# Tuning a nanobody against a Post-SET domain-containing protein

The target is a Post-SET domain-containing protein from Solirubrobacterales, and the sequence used here may be just one domain of it.

Target sequence: MESRAERLALNEAAFRVANERAREWEERHQEMETELYLCECGDLSCPERIPLSREAYESVRSDSRRFFCAPGHQITDVETVIERHEHYVVVEKDPEVARLVTETDPRQP

The binder is a 115-residue nanobody that starts as: QVQLQESGGGLVQPGGSLRLSCAASGSSISNYAMGWYRQPPGKQREWVATIIYIDTSIYADSVKGRFAISRDNAKNTVYLQMNDLKPEDTAVYYCNAVNRKSESWGQGTQVTVSS

In silico complex, binder last:
């Protein structure tokens, strides 16, 4: 499929890969503090770094459709906010892009 | 508005390699997620690979380990290195630039993998 929604979801998936690399590095060095991650809103000009605990980060990664971003950075016509926190929101991609975000999830085979 | 022009397509034997280029003008490629898509004969266009400004890249399962997307900001150009080419890689390959505000496509370059 080749919709604009799918192409924007690929942007978010690429930021997820970058964040997974950062998490893997921190895990090998056994750092336990809250880490700063790239905002996964898919806006290439977004400078935001999002503080998540390791537990919160792992909760987002448990579902290939979930991403996080700074409050207000969500794209409401292609995703739904499912959690609101002081410094970030968790979003879930709409079903039409679910296969694509699952295929590109580095935690899925 | 960014304008995209693909080049580097051609006829290649199975197992061979080819490098596609996507030259961008009118805007910096760093403002976009840059992607390659392909349209096989008689089929719908399908996603191949995407790269963002921090050089993070993702690939469709069918090309993982064989294709590599890269970019050169100084030349404002994106590349697709295609190795171990197979007949099923035969397609018109399109470059795409997308962000939240706009989207642009190139006109395509033909890749044919045939004995």
């Amino acid at each position: 499929m080749e919709s604009r929604a799918e192409r924007l979801a690929l942007n978010e998936a690429a930021f997820r890969v970058a964040n997974e690399r950062a998490r893997e590095w921190e895990e090998r060095h056994q750092e336990m503090e809250t880490e700063l991650y790239l905002c996964e809103c898919g806006d290439l000009s977004c400078p935001e770094r999002i503080p998540l605990s390791r537990e919160a980060y792992e909760s987002v990664r448990s579902d290939s459709r979930r991403f996080f971003c700074a409050p207000g950075h969500q794209i409401t016509d292609v995703e739904t906010v499912i959690e609101r926190h002081e410094h970030y929101v968790v979003v879930e991609k709409d079903p039409e892009v679910a296969r694509l975000v699952t295929e590109t999830d580095p935690r899925q085979p | 508005q960014v304008q995209l022009q693909e080049s580097g397509g051609g006829l290649v034997q199975p197992g061979g390699s080819l490098r596609l280029s996507c030259a961008a003008s009118g805007s910096s490629i760093s403002n976009y997620a840059m992607g390659w898509y392909r349209q096989p004969p008689g089929k719908q266009r399908e996603w191949v690979a995407t790269i963002i400004y921090i050089d993070t890249s993702i690939y469709a399962d069918s090309v993982k380990g064989r294709f590599a997307i890269s970019r050169d900001n100084a030349k404002n150009t994106v590349y697709l290195q295609m190795n171990d080419l197979k007949p099923e890689d035969t397609a018109v390959y399109y470059c795409n630039a997308v962000n939240r505000k706009s989207e642009s496509w190139g006109q395509g370059t033909q890749v044919t993998v045939s004995s």

The target's site is largely helical, including Arg4, Arg7, Asn11, Ala14, Phe15 and Val17, with loops contributing residues such as Asp43 and Leu44. Numbering runs sequentially along each chain rather than following an antibody scheme.

All structures and binding changes here come from computation, not measurement. Each mutant is built on the best design so far, the incumbent, and compared with it.

## p.Tyr53Pro + p.Glu103Asn

The predicted effect of p.Tyr53Pro + p.Glu103Asn on binding is strongly unfavorable. In the incumbent, Tyr53 in CDR2 rests against the target's Phe15 and Leu44, while Glu103 in CDR3 forms a salt bridge with target Arg7. The mutant has no reliable bound structure. Proline may distort its loop and asparagine removes a charge, so either could be responsible.

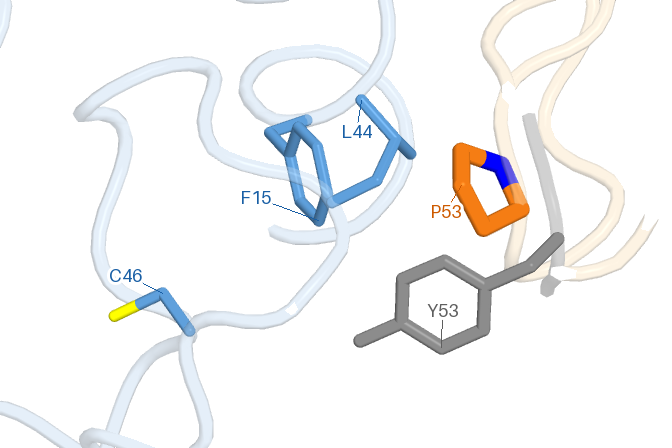
The p.Tyr53Pro mutation laid onto the earlier pose, with the old side chain gray, the new one orange, and target Phe15, Leu44 and Cys46 blue. These views use one predicted model apiece and draw its polar contacts as dashes; the description keeps to bonds found in a majority of the models.

## p.Ser102Leu + p.Glu103Arg

Adding p.Ser102Leu + p.Glu103Arg is expected to make binding much weaker. The binder's Ser102 has a backbone hydrogen bond with target Arg4, next to the salt bridge to Arg7. The model cannot place the mutant confidently, plausibly because a positive side chain now faces those arginines.

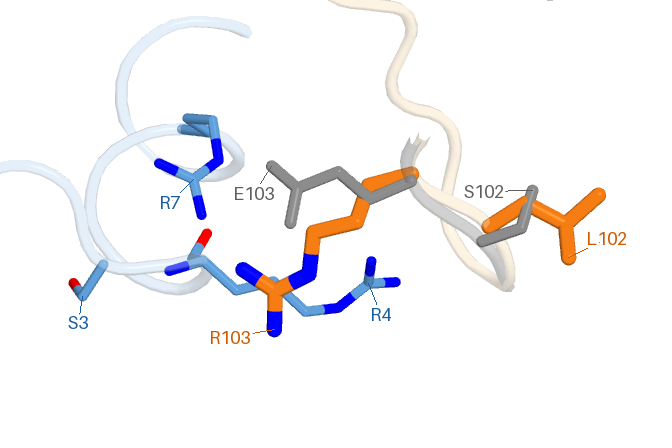
The p.Ser102Leu + p.Glu103Arg pair overlaid on the earlier pose, near target Arg4 and Arg7.

## p.Ile52Phe + p.Asn96His

Computationally, the binder carrying p.Ile52Phe + p.Asn96His binds far worse than the incumbent. Its original Ile52, in CDR2, nestles among target Ala14, Phe15 and Leu44, whereas Asn96 in CDR3 only grazes target Arg7. No convincing complex emerges. A phenyl ring may be too bulky for that patch, though the histidine could also contribute.

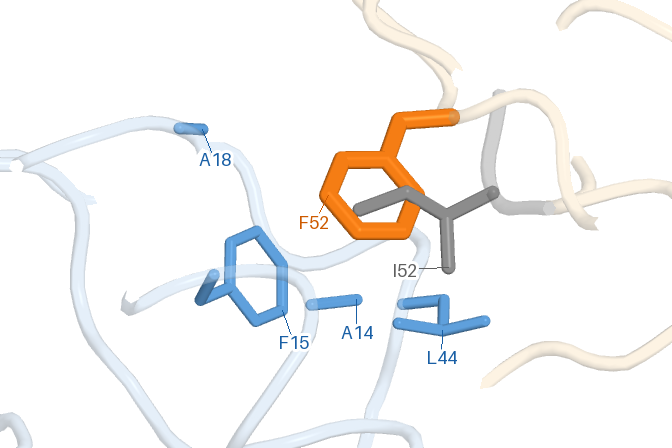
The p.Ile52Phe mutation among target Ala14, Phe15, Ala18 and Leu44.

## p.Val98Leu + p.Asn99Phe

For p.Val98Leu + p.Asn99Phe, the computed call is neutral, so the incumbent stays. In CDR3, Val98 hardly reaches the target, while the longer leucine lies against target Arg7 and Leu8. Binder position 99 trades a backbone hydrogen bond with target Arg4 for contact with Ser45.

Elsewhere, the binder's Trp47, Thr56 and Asp61 each give up an interaction. The gains and losses appear to cancel.

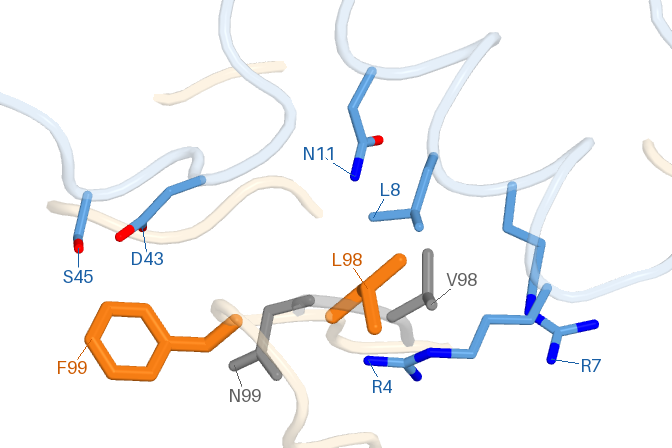
The p.Val98Leu + p.Asn99Phe pair with target Arg4, Arg7, Leu8 and Ser45.

## p.Asn31Phe + p.Ile52Asp

Introducing p.Asn31Phe + p.Ile52Asp is predicted to weaken binding sharply. Asn31 in CDR1 merely brushes target Leu44, but binder Ile52 sits within the hydrophobic patch. The mutant's placement is uncertain. Burying a charge among nonpolar residues is costly, which makes aspartate the likelier culprit.

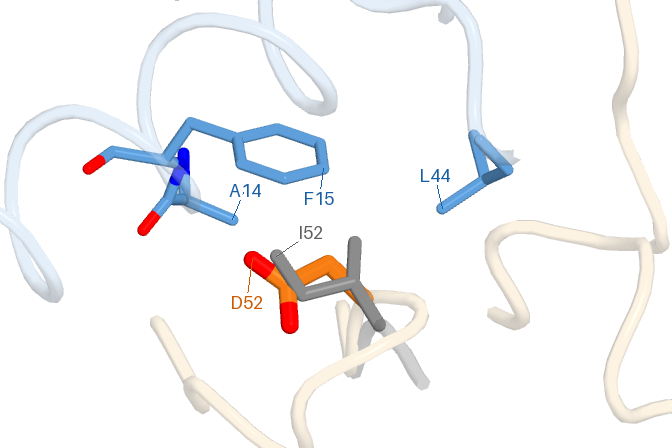
The p.Ile52Asp mutation on the earlier pose, beside target Ala14, Phe15 and Leu44.

## p.Arg100Leu

In the model, p.Arg100Leu binds far less well than the incumbent. Arg100 in CDR3 forms a salt bridge with target Asp43, leans on Ile75, and makes backbone-mediated hydrogen bonds with Arg4 and His73. Leucine alone is enough to leave the complex unresolved, suggesting that this spot needs arginine's reach and polar tip.

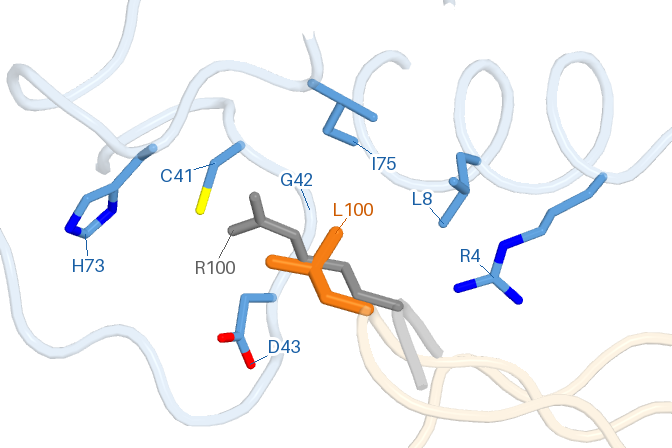
The p.Arg100Leu mutation with target Arg4, Asp43, His73 and Ile75.

## p.Val98Tyr + p.Glu103Leu

The prediction for p.Val98Tyr + p.Glu103Leu is strongly unfavorable. The binder's lightly engaged Val98 becomes a large aromatic, and its Glu103 loses the charge that pairs with target Arg7. With no dependable structure, crowding and the missing salt bridge both remain possible causes.

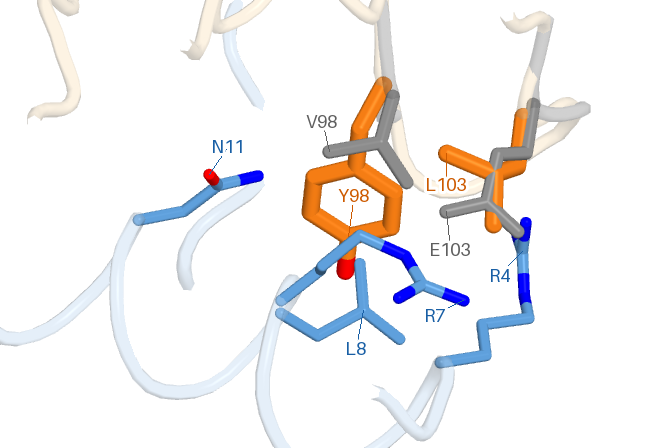
The p.Val98Tyr + p.Glu103Leu pair on the earlier pose, near target Arg4, Arg7, Leu8 and Asn11.

## p.Asp55Asn + p.Ile58Lys

With p.Asp55Asn + p.Ile58Lys, binding is expected to be much weaker. In CDR2, Asp55 only skims target Arg21, but Ile58 covers target Leu10, Ala13, Ala14, Val17 and Thr104. The mutant finds no clear docking position, probably because lysine's charge suits this mostly nonpolar surface poorly, although the mutations are not separated.

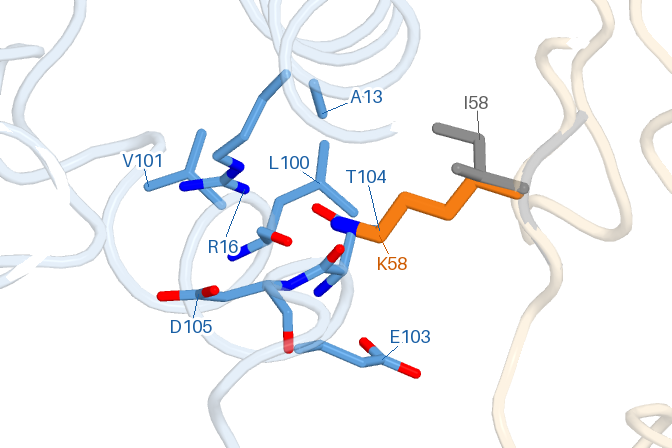
The p.Ile58Lys mutation overlaid on the earlier pose, near target Ala13, Arg16, Leu100 and Thr104.

## p.Glu103Asp

Computationally, p.Glu103Asp binds comparably to the incumbent and is not adopted here. The shorter acid gives up packing against target Arg7 but forms salt bridges with both Arg4 and Arg7, and binder Tyr37 gains contact with target Glu2. Charge seems to matter more than length at this position.

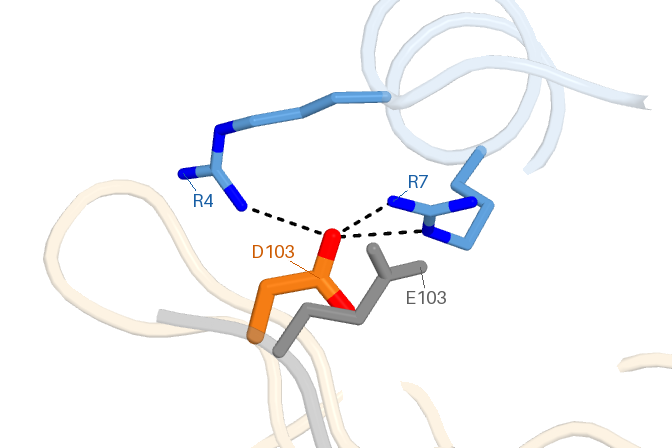
The p.Glu103Asp mutation with target Arg4 and Arg7.

## p.Glu103Trp

The computed verdict on p.Glu103Trp is strongly unfavorable. Tryptophan can stack against arginine, but it cannot reproduce the salt bridge to target Arg7, and no trustworthy complex results. This strengthens the case for an acid here, though bulk may also hurt.

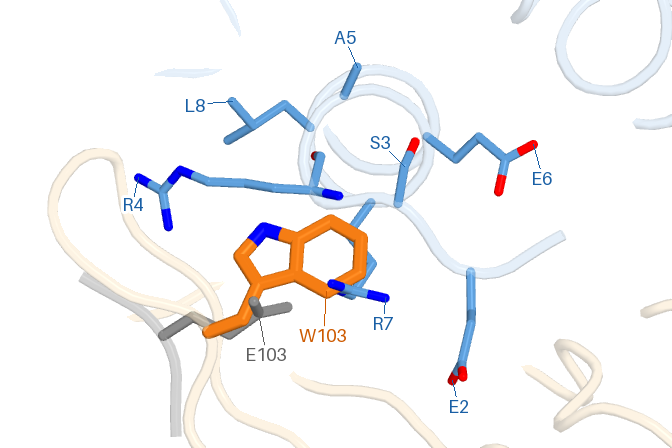
The p.Glu103Trp mutation on the earlier pose, beside the target stretch from Glu2 to Leu8.

## p.Ile52Leu + p.Arg100Tyr

Adding p.Ile52Leu + p.Arg100Tyr is predicted to make binding far weaker. Leucine reshapes the side chain facing target Ala14 and Phe15, and tyrosine removes the charge paired with target Asp43. The new contacts cannot be read reliably. Losing binder Arg100 has already proved costly alone and could suffice here.

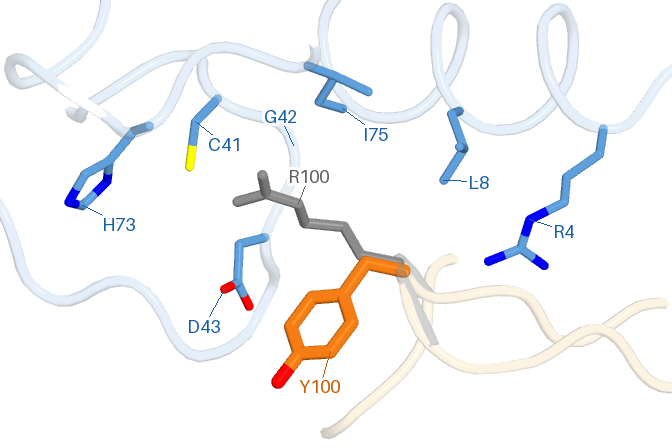
The p.Arg100Tyr mutation laid onto the earlier pose, with target Asp43, His73 and Ile75.

## p.Thr56Val + p.Glu103Asp

As modelled, p.Thr56Val + p.Glu103Asp binds better than the incumbent and replaces it. Val56 in CDR2 touches the same target residues as threonine: Ala14, Val17 and Ala18. Binder Asp103 again bridges target Arg4 and Arg7, while framework Tyr37 and Gln44 pick up target Glu2 and Met1, respectively.

Because p.Glu103Asp alone is neutral, valine appears to make the difference, at least in this pairing. Swapping a hydroxyl for a methyl preserves shape and probably matches the nonpolar surface better.

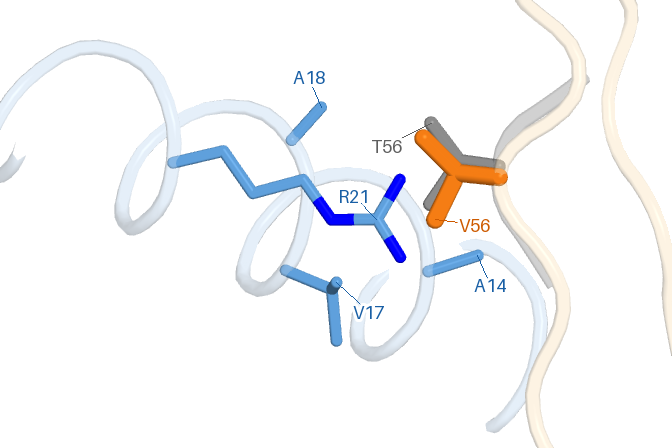
The p.Thr56Val mutation with target Ala14, Val17, Ala18 and Arg21.

## p.Ser102Gly

For p.Ser102Gly, the predicted effect is strongly unfavorable. The backbone hydrogen bond with target Arg4 survives, so the contacts do not explain the drop. One possibility is that glycine makes CDR3 too flexible.

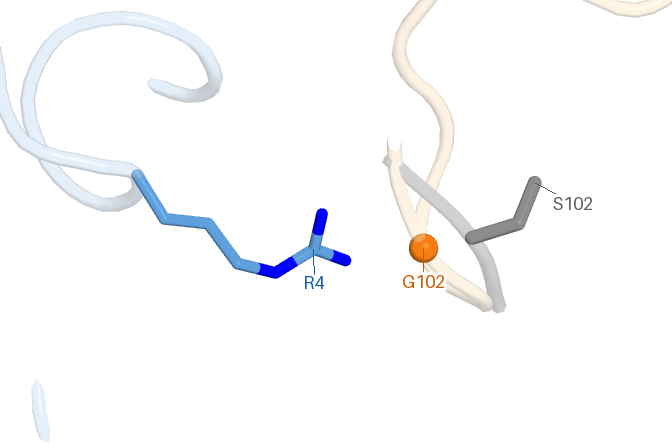
The p.Ser102Gly mutation beside target Arg4.

## p.Ile52Asp + p.Ile54Met

Introducing p.Ile52Asp + p.Ile54Met is expected to weaken binding greatly. The binder's Ile54 makes only glancing contact with target Ala18 and Leu38, while aspartate again brings a charge to the patch around target Phe15. As with the earlier Asp52 mutant, no credible arrangement emerges, which casts suspicion on the shared mutation.

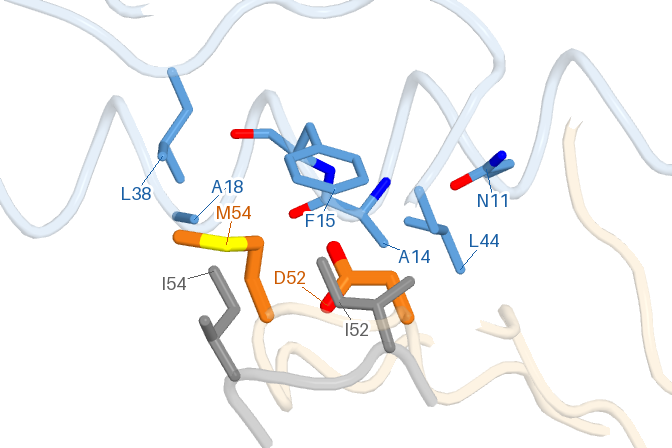
The p.Ile52Asp + p.Ile54Met pair on the earlier pose, near target Phe15, Ala18, Leu38 and Leu44.

## p.Val98Phe

Computationally, p.Val98Phe binds about as well as the incumbent, which stays. Binder Val98 by now rests on target Arg7, and phenylalanine extends that contact to Arg4, Leu8 and Asn11. Binder Lys64 also gains a hydrogen bond to the backbone of the target's Glu103.

In exchange, the binder's Gln44 and Asn99 lose hydrogen bonds, and its Ala33 loses touch with target Asn11. Extra local packing seems to be paid for elsewhere.

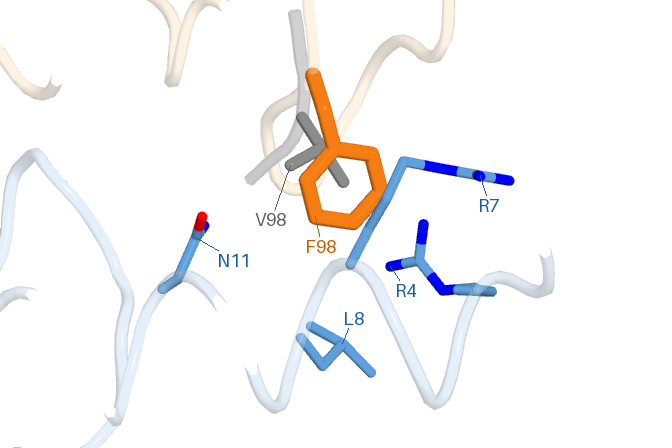
The p.Val98Phe mutation among target Arg4, Arg7, Leu8 and Asn11.

## p.Asn99Leu

The model's call on p.Asn99Leu is strongly unfavorable. Binder Asn99 has a backbone hydrogen bond with target Arg4, and the mutant cannot be positioned with confidence. Yet phenylalanine here, alongside p.Val98Leu, loses that bond at no net cost, so neither the bond nor polarity alone explains the result.

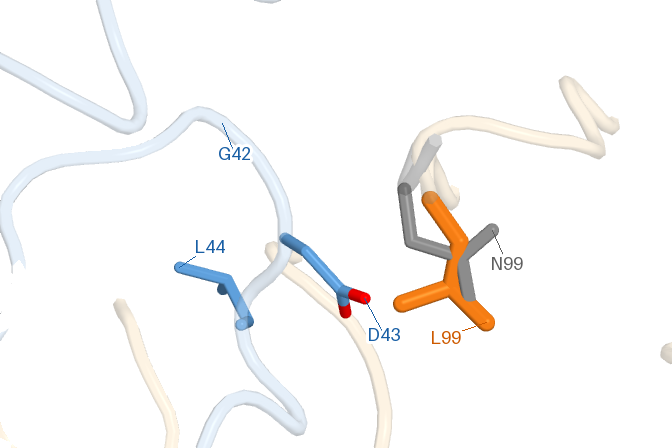
The p.Asn99Leu mutation near target Gly42, Asp43 and Leu44.

## p.Tyr53Asn + p.Lys101Tyr

Adding p.Tyr53Asn + p.Lys101Tyr is predicted to tighten binding, and both mutations join the incumbent. Binder Asn53 gives up tyrosine's contact with target Phe15 but stays against Leu44 and hydrogen bonds to its backbone. In CDR3, Tyr101 remains as peripheral as the lysine, just brushing target Arg4 and Asp43.

The binder's Ala33 and Arg100 lose packing with target Asn11 and Asp43, respectively. The new hydrogen bond is a plausible source of the gain, but neither mutation is tested alone.

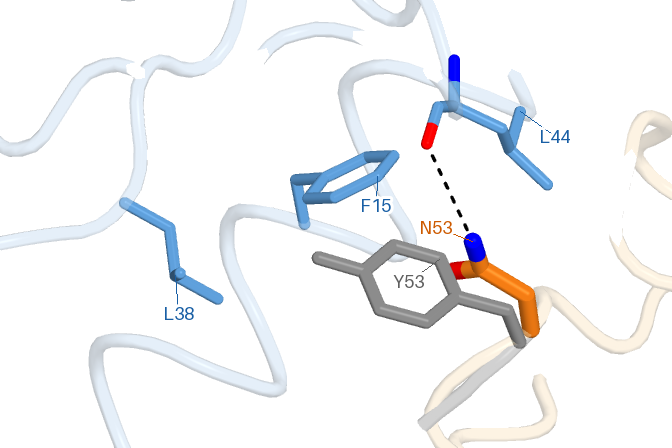
The p.Tyr53Asn mutation with target Phe15, Leu38 and Leu44.

## p.Val98Asn

In the model, p.Val98Asn binds more favorably than the incumbent and is kept. Asparagine retains the contact with target Arg7 and adds a hydrogen bond to Asn11. Since phenylalanine's broader packing brings no net gain, supplying a polar partner seems more useful here than filling space.

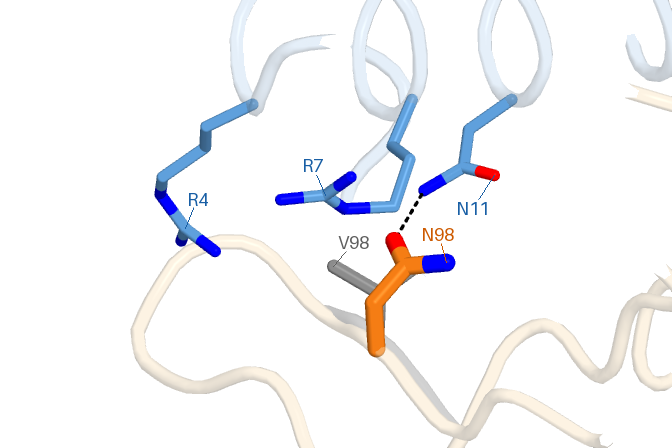
The p.Val98Asn mutation with target Arg4, Arg7 and Asn11.

## The final design: p.Tyr53Asn + p.Thr56Val + p.Val98Asn + p.Lys101Tyr + p.Glu103Asp

This last mutant is the best overall. Its interface is confidently modelled, and it is predicted to bind far better than the starting nanobody.

Final sequence: QVQLQESGGGLVQPGGSLRLSCAASGSSISNYAMGWYRQPPGKQREWVATIINIDVSIYADSVKGRFAISRDNAKNTVYLQMNDLKPEDTAVYYCNANNRYSDSWGQGTQVTVSS

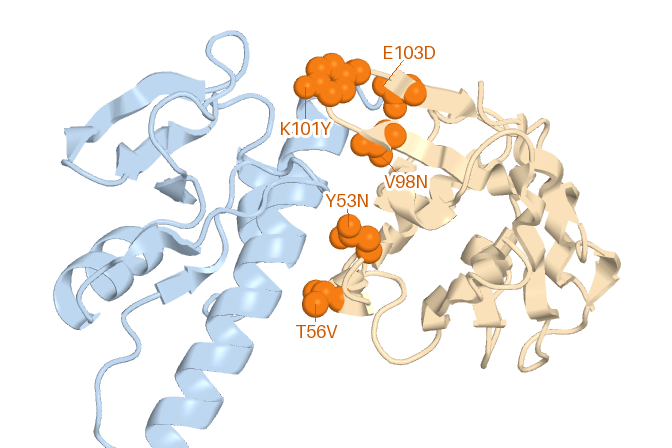
The final complex, with the target pale blue, the binder pale orange, and side chains that differ from the start as orange spheres.

## What this target wants from a binder

The predictions favor aliphatic CDR2 side chains over the target's Ala14, Phe15, Val17 and Ala18: the binder's Ile52, Val56 and Ile58, with framework Trp47 covering nearby target Leu10. Every mutant that changes binder position 52 or puts a charge at 58 fares badly, though each carries a second mutation.

In CDR3, they favor an acid at 103 facing target Arg4 and Arg7, and arginine at 100 reaching toward target Asp43 and His73. Removing either charge is best avoided, as are glycine at binder position 102 and leucine at 99.

Around these anchors, the predictions favor small, well-placed polar groups: binder Asn98 for target Asn11, and binder Asn53, tested only together with Tyr101, for the backbone of target Leu44. Added bulk at binder position 98 can touch more of the target, but it brings no predicted gain in binding.